Student: How does a binder cover a site where greasy side chains sit among charged and polar ones, across both strands and a helix? The target is an Arm DNA-binding domain-containing protein from Gammaproteobacteria, and the binder is a nanobody, both numbered sequentially along the chain.

Target: MMLLTELGIRRAKPKSSVYSLKDGKELSLRIEPRGGKLWHFRFYWQGKQQRISLGNYPDVGLLQARQRRDDARTLIANGIN

Starting nanobody: QVQLQESGGGLVQAGGSLRLSCAASGITFPPILMAWYRQTPGKQRERIAIIFFNGATLYVDSVKGRFTISRDDAKNTMYLQMNSLIPEDTAVYYCNLALREGGKIRHFWGRGTQVTVSS

Computed backbone of the complex, before any changes:
Amino acid sequence: MMLLTELGIRRAKPKSSVYSLKDGKELSLRIEPRGGKLWHFRFYWQGKQQRISLGNYPDVGLLQARQRRDDARTLIANGIN
Amino acid sequence: QVQLQESGGGLVQAGGSLRLSCAASGITFPPILMAWYRQTPGKQRERIAIIFFNGATLYVDSVKGRFTISRDDAKNTMYLQMNSLIPEDTAVYYCNLALREGGKIRHFWGRGTQVTVSS
Repeated sequence: MMLLTELGIRRAKPKSSVYSLKDGKELSLRIEPRGGKLWHFRFYWQGKQQRISLGNYPDVGLLQARQRRDDARTLIANGIN
Repeated sequence: QVQLQESGGGLVQAGGSLRLSCAASGITFPPILMAWYRQTPGKQRERIAIIFFNGATLYVDSVKGRFTISRDDAKNTMYLQMNSLIPEDTAVYYCNLALREGGKIRHFWGRGTQVTVSS
């Protein structure tokens, strides 16, 4: 599985249905039919799969999305007393 | 210096509602994440609600649908709207925020506010 590149993201075209490009198990870019590109982070929390938005491409670029994914992973995993 | 102050706690009858506030001072940019925790005597502090910088939220099952976390970055304040309260919700409620400073994530805590739900 290849990691995403900025060029690959810019070249990704909308299709008739939504699809996603993966940058590792937990970060993906959701490509909507109308052309929106949305960063998503998937994880398990309390035994259930969760998904949160990390922002929209291109306002949030690949490096920034990766930073947000890493921060979210750390904060969720290290739930603090 | 970052300081957090909870308010809005108190005594309420079962079925009632309360709104908690957490005012933050001494911060220069919005937190990555803010959260509400609660603690009953003899138990570990439990994280019950999370709100991220972009407004995304997570809740533990025991409060999902009854509690709503929100944030107002202009006021540096986080809220917890608590509806349909039950005696099991009785606890000290703490606010927590996480900031990125110099490549590290740092956590800050409020002093807590007591919520008591009578049957």

Tutor: It has to bury nonpolar surface without stranding polar groups. Here CDR2 lies mainly against the target's strands, while CDR1 and CDR3 meet the helix carrying Asp71 and Leu75. All structures and binding effects here are computed estimates that only experiments could confirm.

Student: If you tried F52L+L58S in the binder, what outcome would you anticipate?

Tutor: A large predicted decline. In CDR2, Phe52 touches the target's Ile52, Ala72 and Ile76, and Leu58 covers its Phe43, Trp45 and Gln50. The variant has no reliable pose. Both swaps remove nonpolar bulk, so either could be responsible.

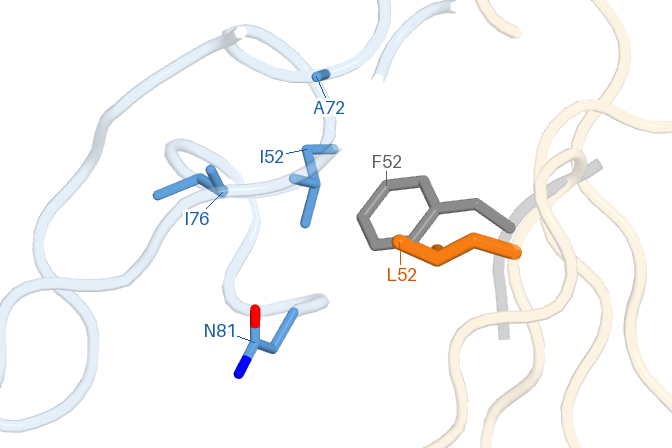
F52L near target Ile52, Ala72, Ile76 and Asn81, with the old side chain gray, the new one orange and target residues blue. In every panel, a dashed line is a polar contact in that particular model; only those that persist from model to model count as bonds in the text.

Student: Does the F52V variant still hold onto the target as well as the starting design?

Tutor: No, it is predicted to hold less well, and its placement is uncertain. Valine is hydrophobic too, but probably too short to span strand and helix as the ring does.

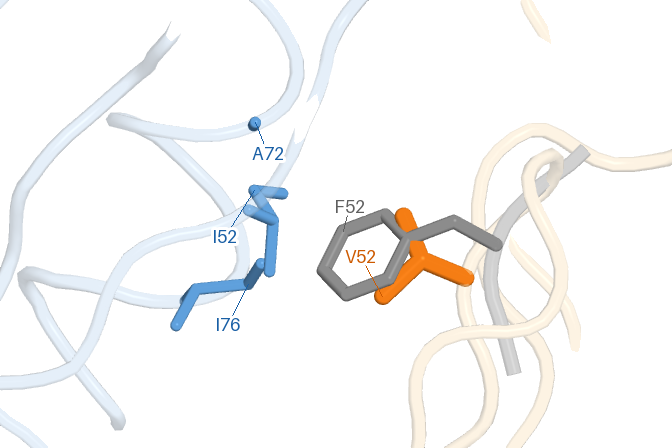
F52V beside target Ile52, Ala72 and Ile76.

Student: Describe how L58T+R100L binds compared with the current lead.

Tutor: Far more weakly in the prediction, with no dependable pose. Threonine offers the target's aromatic patch less surface, and leucine cannot replace the salt bridge from CDR3's Arg100 to target Asp71. The starting design stays.

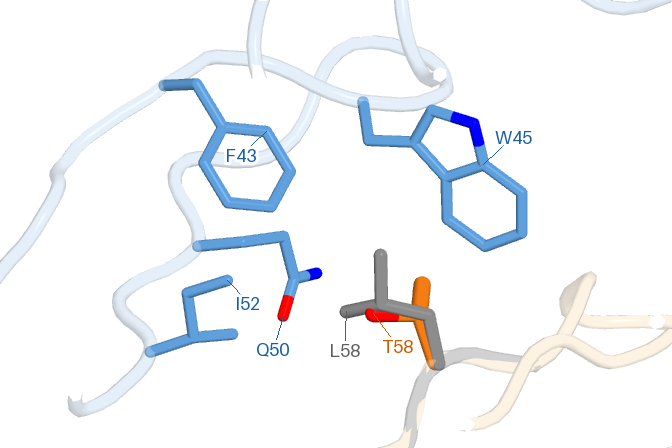
L58T, laid onto the earlier pose, with target Phe43, Trp45, Gln50 and Ile52.

Student: What happens to binding in the R100K variant?

Tutor: It is predicted to go up, making this the current lead. Lysine keeps the salt bridge and also rests against target Asp71, although binder Ala98 loses touch with target Leu75. The flexible chain may fit more snugly around the same charge pair.

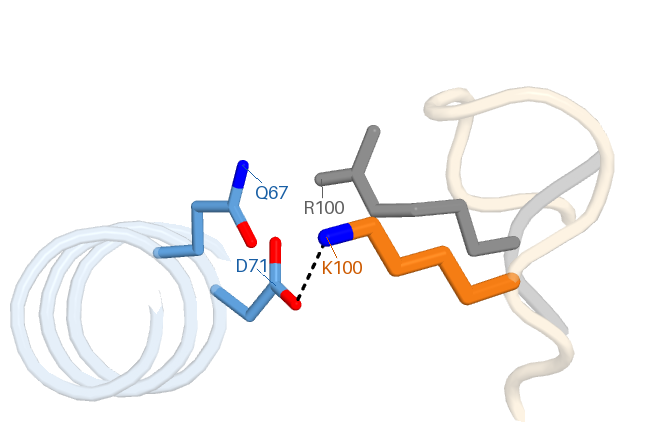
R100K with target Gln67 and Asp71.

Student: What does N54D+K100R+K104E do to affinity?

Tutor: It raises predicted affinity, and all three swaps carry forward. In CDR2, Asp54 keeps asparagine's hydrogen bond to the backbone of target Ser53 and adds contact with that residue and Ile52. The restored Arg100 pairs with target Asp71 and touches Gln67, while CDR3 position 104 has no steady contact before or after. Binder Ile32 also moves from target Leu75 to Arg68 and Ala72. No single swap can take the credit.

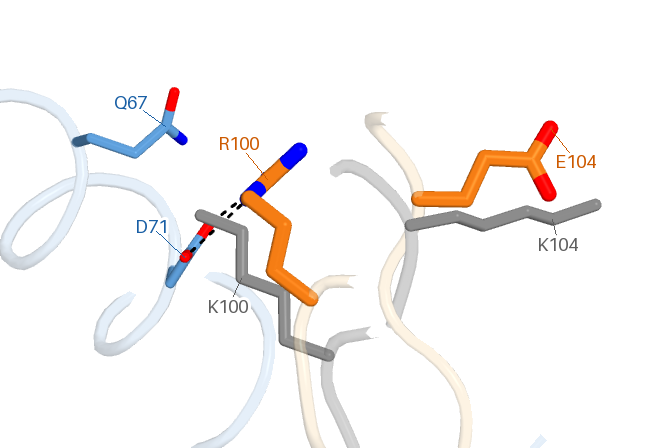
K100R and K104E, with target Gln67 and Asp71.

Student: Would I32M+L33A+D54A strengthen the grip?

Tutor: No, the modelled grip weakens and the pose shifts. In CDR1, Met32 meets target Asp71 and Leu75 instead of Arg68 and Ala72, and Ala33 only grazes the Leu75 that leucine covered. Ala54 touches target Leu54 but loses the hydrogen bond to Ser53. Any of these could contribute.

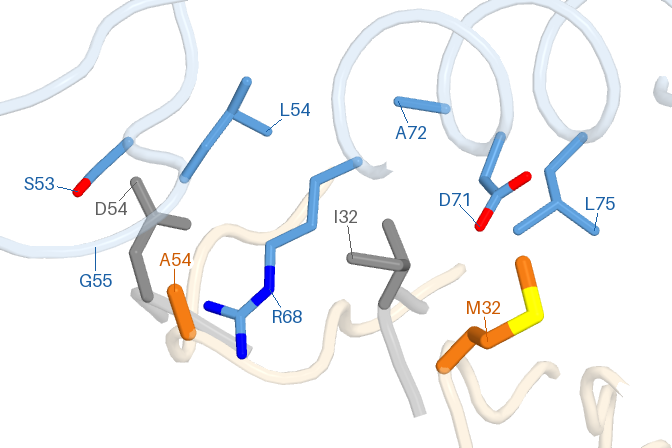
I32M and D54A among target Ser53, Leu54, Gly55, Arg68, Asp71, Ala72 and Leu75.

Student: What would you anticipate from L58S alone?

Tutor: A steep predicted decline, with no trustworthy pose. This isolates binder Leu58: a small, polar serine presumably cannot shield the target's Phe43 and Trp45 from water. That loss could also account for much of the F52L+L58S result.

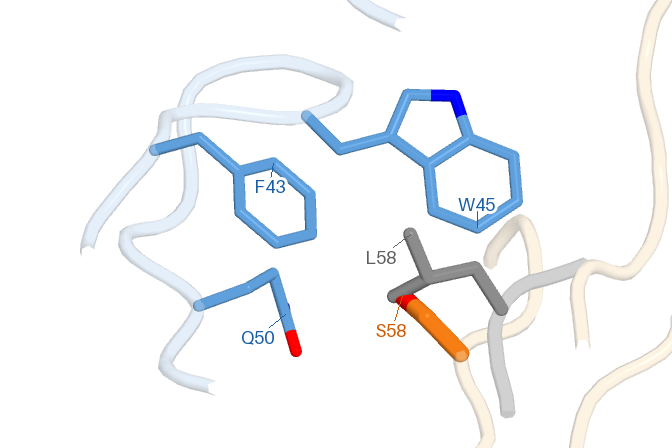
L58S facing target Phe43, Trp45 and Gln50.

Student: Does I50G+D54E hold on as well as the current lead?

Tutor: No, far less well by prediction. Glycine removes the CDR2 side chain that lay against target Trp45. Glu54 touches target Ser53 and Leu54 but lacks the backbone hydrogen bond, perhaps because it is too long. The two effects cannot be separated.

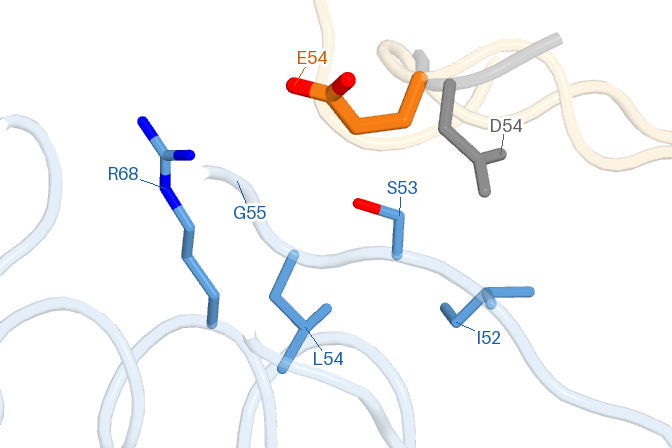
D54E with target Ile52, Ser53, Leu54, Gly55 and Arg68.

Student: How does I32P+I105L compare with the current lead?

Tutor: It is expected to bind more weakly. Pro32 gives up isoleucine's contacts with target Arg68 and Ala72 and merely brushes Leu75. In CDR3, Leu105 meets the same target Asp71, Thr74 and Leu75 as isoleucine, so suspicion falls on the proline.

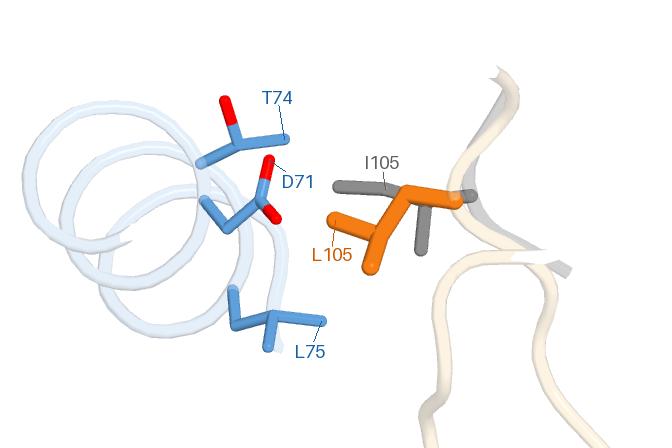
I105L against target Asp71, Thr74 and Leu75.

Student: What happens to binding with F52Y+D54N?

Tutor: It drops sharply in the model, and the binder sits differently. Tyr52 leaves the target's Phe43, Ile52 and Ile76 for Asp71, Thr74 and Leu75, hydrogen bonding to Asp71. Asn54 trades target Ser53 for Asn78 and Ile80. Since asparagine suited the original pose, I suspect the tyrosine hydroxyl is unwelcome in the nonpolar pocket.

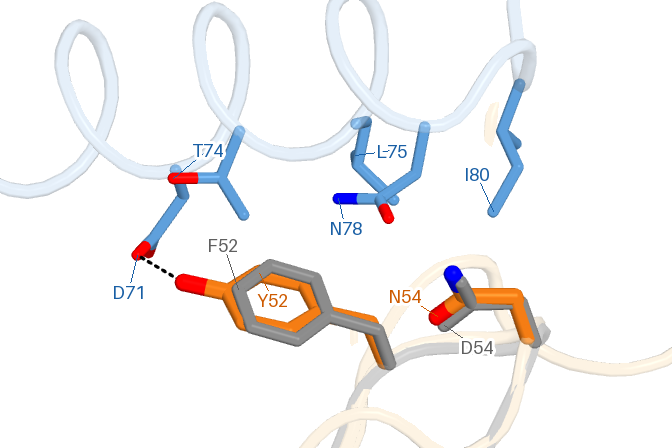
F52Y and D54N, with the old binder laid onto the new pose, near target Asp71, Thr74, Leu75, Asn78 and Ile80.

Student: What does L33F+L58G do to affinity?

Tutor: It greatly lowers predicted affinity, and no pose is convincing. Phenylalanine is bulkier than the leucine that touched target Leu75, while glycine leaves the target's aromatic patch bare. Losing Leu58 could suffice, so this says little about Phe33.

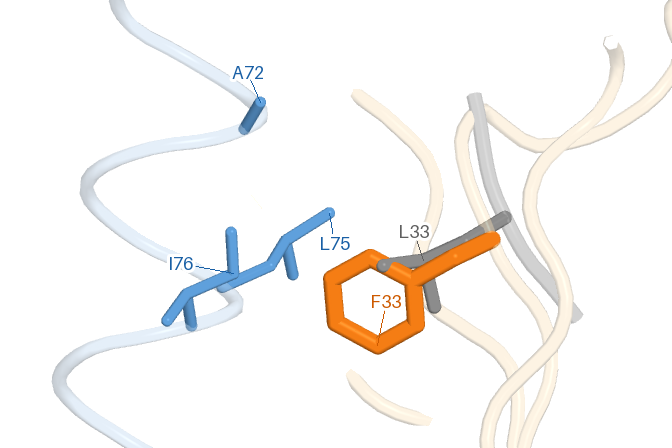
L33F near target Ala72, Leu75 and Ile76.

Student: Would D54S strengthen the grip?

Tutor: No, the computed grip weakens. Serine keeps the hydrogen bond to target Ser53 but loses contact with Ile52. Binder Ile32 slips off target Arg68 and Ala72, and binder Phe52 off target Phe43. The bond alone seems insufficient, and aspartate's shape or charge may help seat the binder.

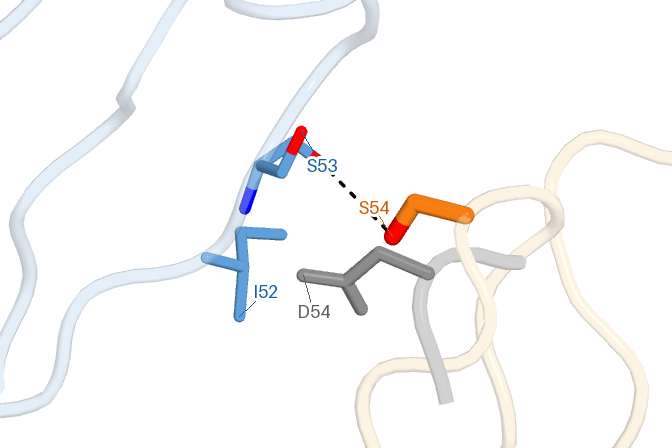
D54S beside target Ile52 and Ser53.

Student: What outcome would you anticipate for R100S+H107D?

Tutor: A large predicted decline. Ser100 still touches target Gln67, but a backbone hydrogen bond replaces the salt bridge to Asp71. CDR3 position 107 is marginal either way, skimming target Leu75 as histidine and Asn78 as aspartate. The lost charge pair is the likelier cause.

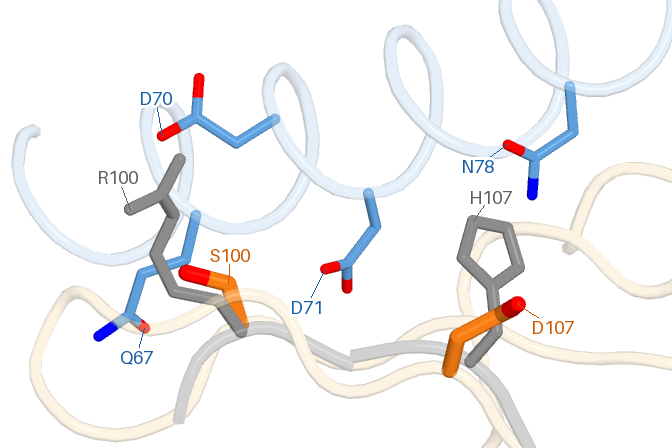
R100S and H107D, with the old binder laid onto the new pose, near target Gln67, Asp70, Asp71 and Asn78.

Student: Does R100Q hold on as well as the current lead?

Tutor: No, it is predicted to hold far less well. Glutamine hydrogen bonds to target Gln67, and binder His107 gains a bond to target Asn78, yet the salt bridge to Asp71 is gone. Neutral hydrogen bonds apparently cannot stand in for the positive charge.

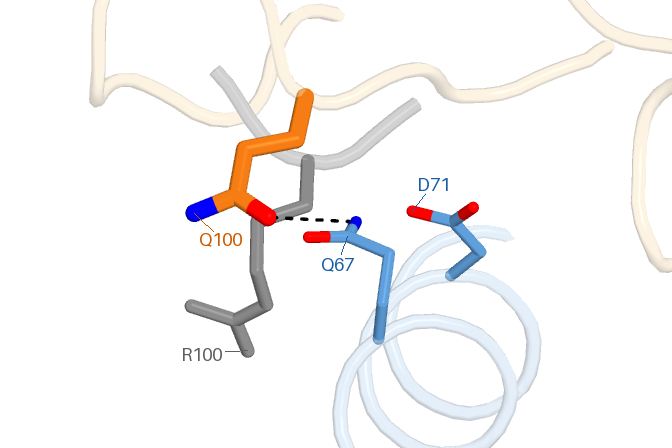
R100Q, with the old binder laid onto the new pose, near target Gln67 and Asp71.

Student: Describe how I105L alone binds compared with the current lead.

Tutor: More tightly in the prediction, so it becomes the current lead. Both side chains touch target Asp71, Thr74 and Leu75, so the contacts don't explain the gain, though leucine's branching may fit the helix better. This points to proline as the liability in I32P+I105L.

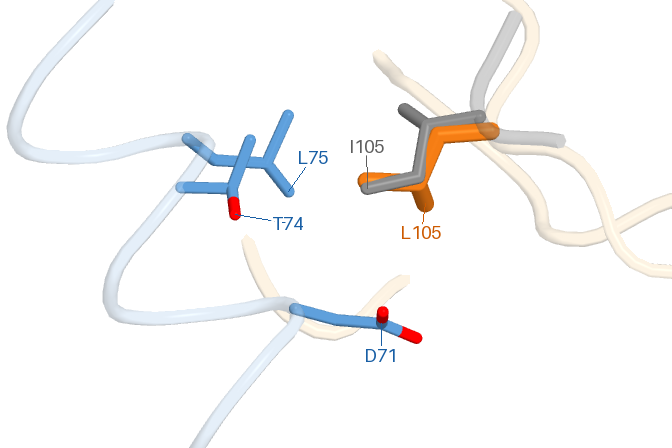
I105L alongside target Asp71, Thr74 and Leu75.

Student: What happens to binding in the F53A variant?

Tutor: It likely stays put, according to the prediction. CDR2's Phe53 lies against target Leu54 and Arg68, while alanine makes no lasting contact. The ring seems to touch without contributing much, but the current lead is unchanged and keeps it.

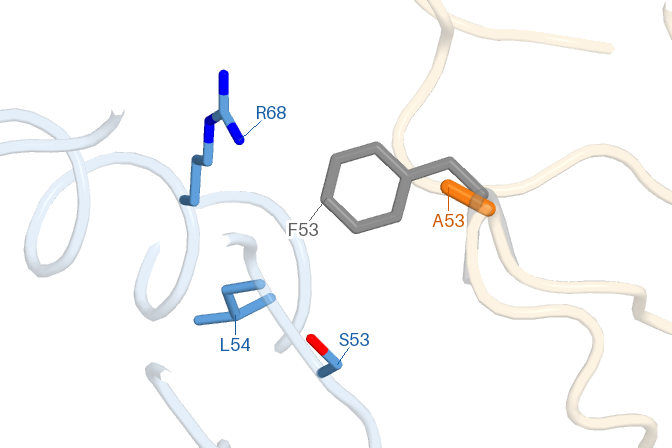
F53A near target Ser53, Leu54 and Arg68.

Student: What does F29Y+A56T do to affinity?

Tutor: It raises predicted affinity, and both swaps are kept. CDR1 position 29 has no steady target contact either way. In CDR2, Thr56 settles against target Ile52, which alanine scarcely reached. Binder Arg47 gains contact with target Gly79, while binder His107 and Trp109 leave target Ile80. Threonine's extra bulk is a plausible cause, but is not tested alone.

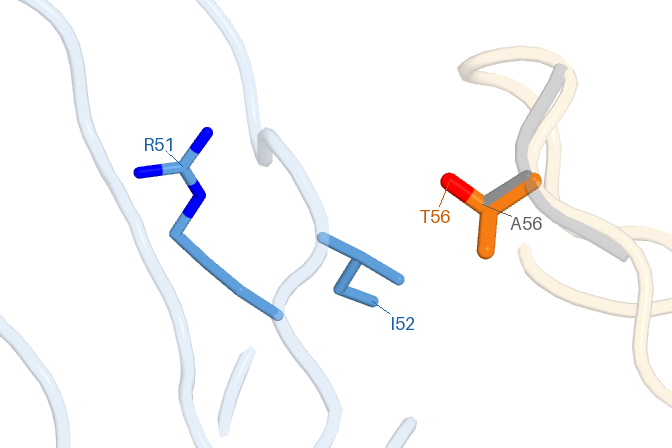
A56T with target Arg51 and Ile52.

Student: Which design comes out best overall?

Tutor: That one, carrying F29Y+N54D+A56T+K104E+I105L. It is predicted to bind far better than the start, with a confidently modelled interface.

Final nanobody: QVQLQESGGGLVQAGGSLRLSCAASGITYPPILMAWYRQTPGKQRERIAIIFFDGTTLYVDSVKGRFTISRDDAKNTMYLQMNSLIPEDTAVYYCNLALREGGELRHFWGRGTQVTVSS

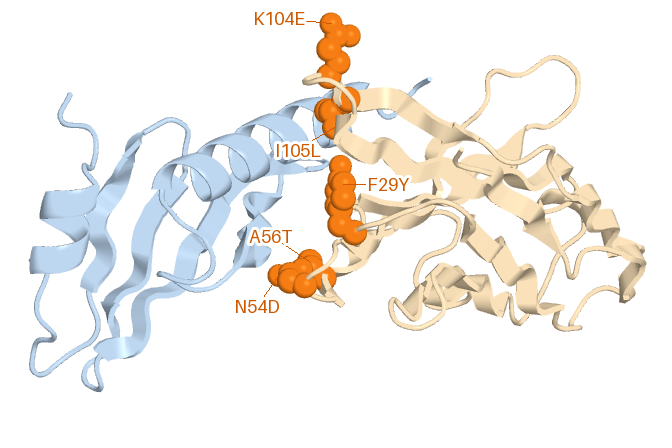
The final complex, with the target pale blue, the binder pale orange and side chains that differ from the start as orange spheres.

Student: So what does this target want from a binder?

Tutor: The predictions favor a hydrophobic CDR2 core, with Leu58 over the target's Phe43 and Trp45, and Phe52 among its Phe43, Ile52 and Ile76. They also favor a positive charge at binder position 100, either arginine or lysine, opposite target Asp71.

Around those anchors, they favor binder Asp54 bonded to the backbone of target Ser53, and binder Leu105 and Ile32 against the helix. With less direct evidence, they support binder Leu33 on target Leu75, Ile50 on target Trp45 and Thr56 on target Ile52. Binder Phe53 appears dispensable.

In the binder, they argue against small or polar residues at 58, shrinking the ring at 52 or probably adding a hydroxyl to it, serine at 54, proline at 32 and neutral residues at 100.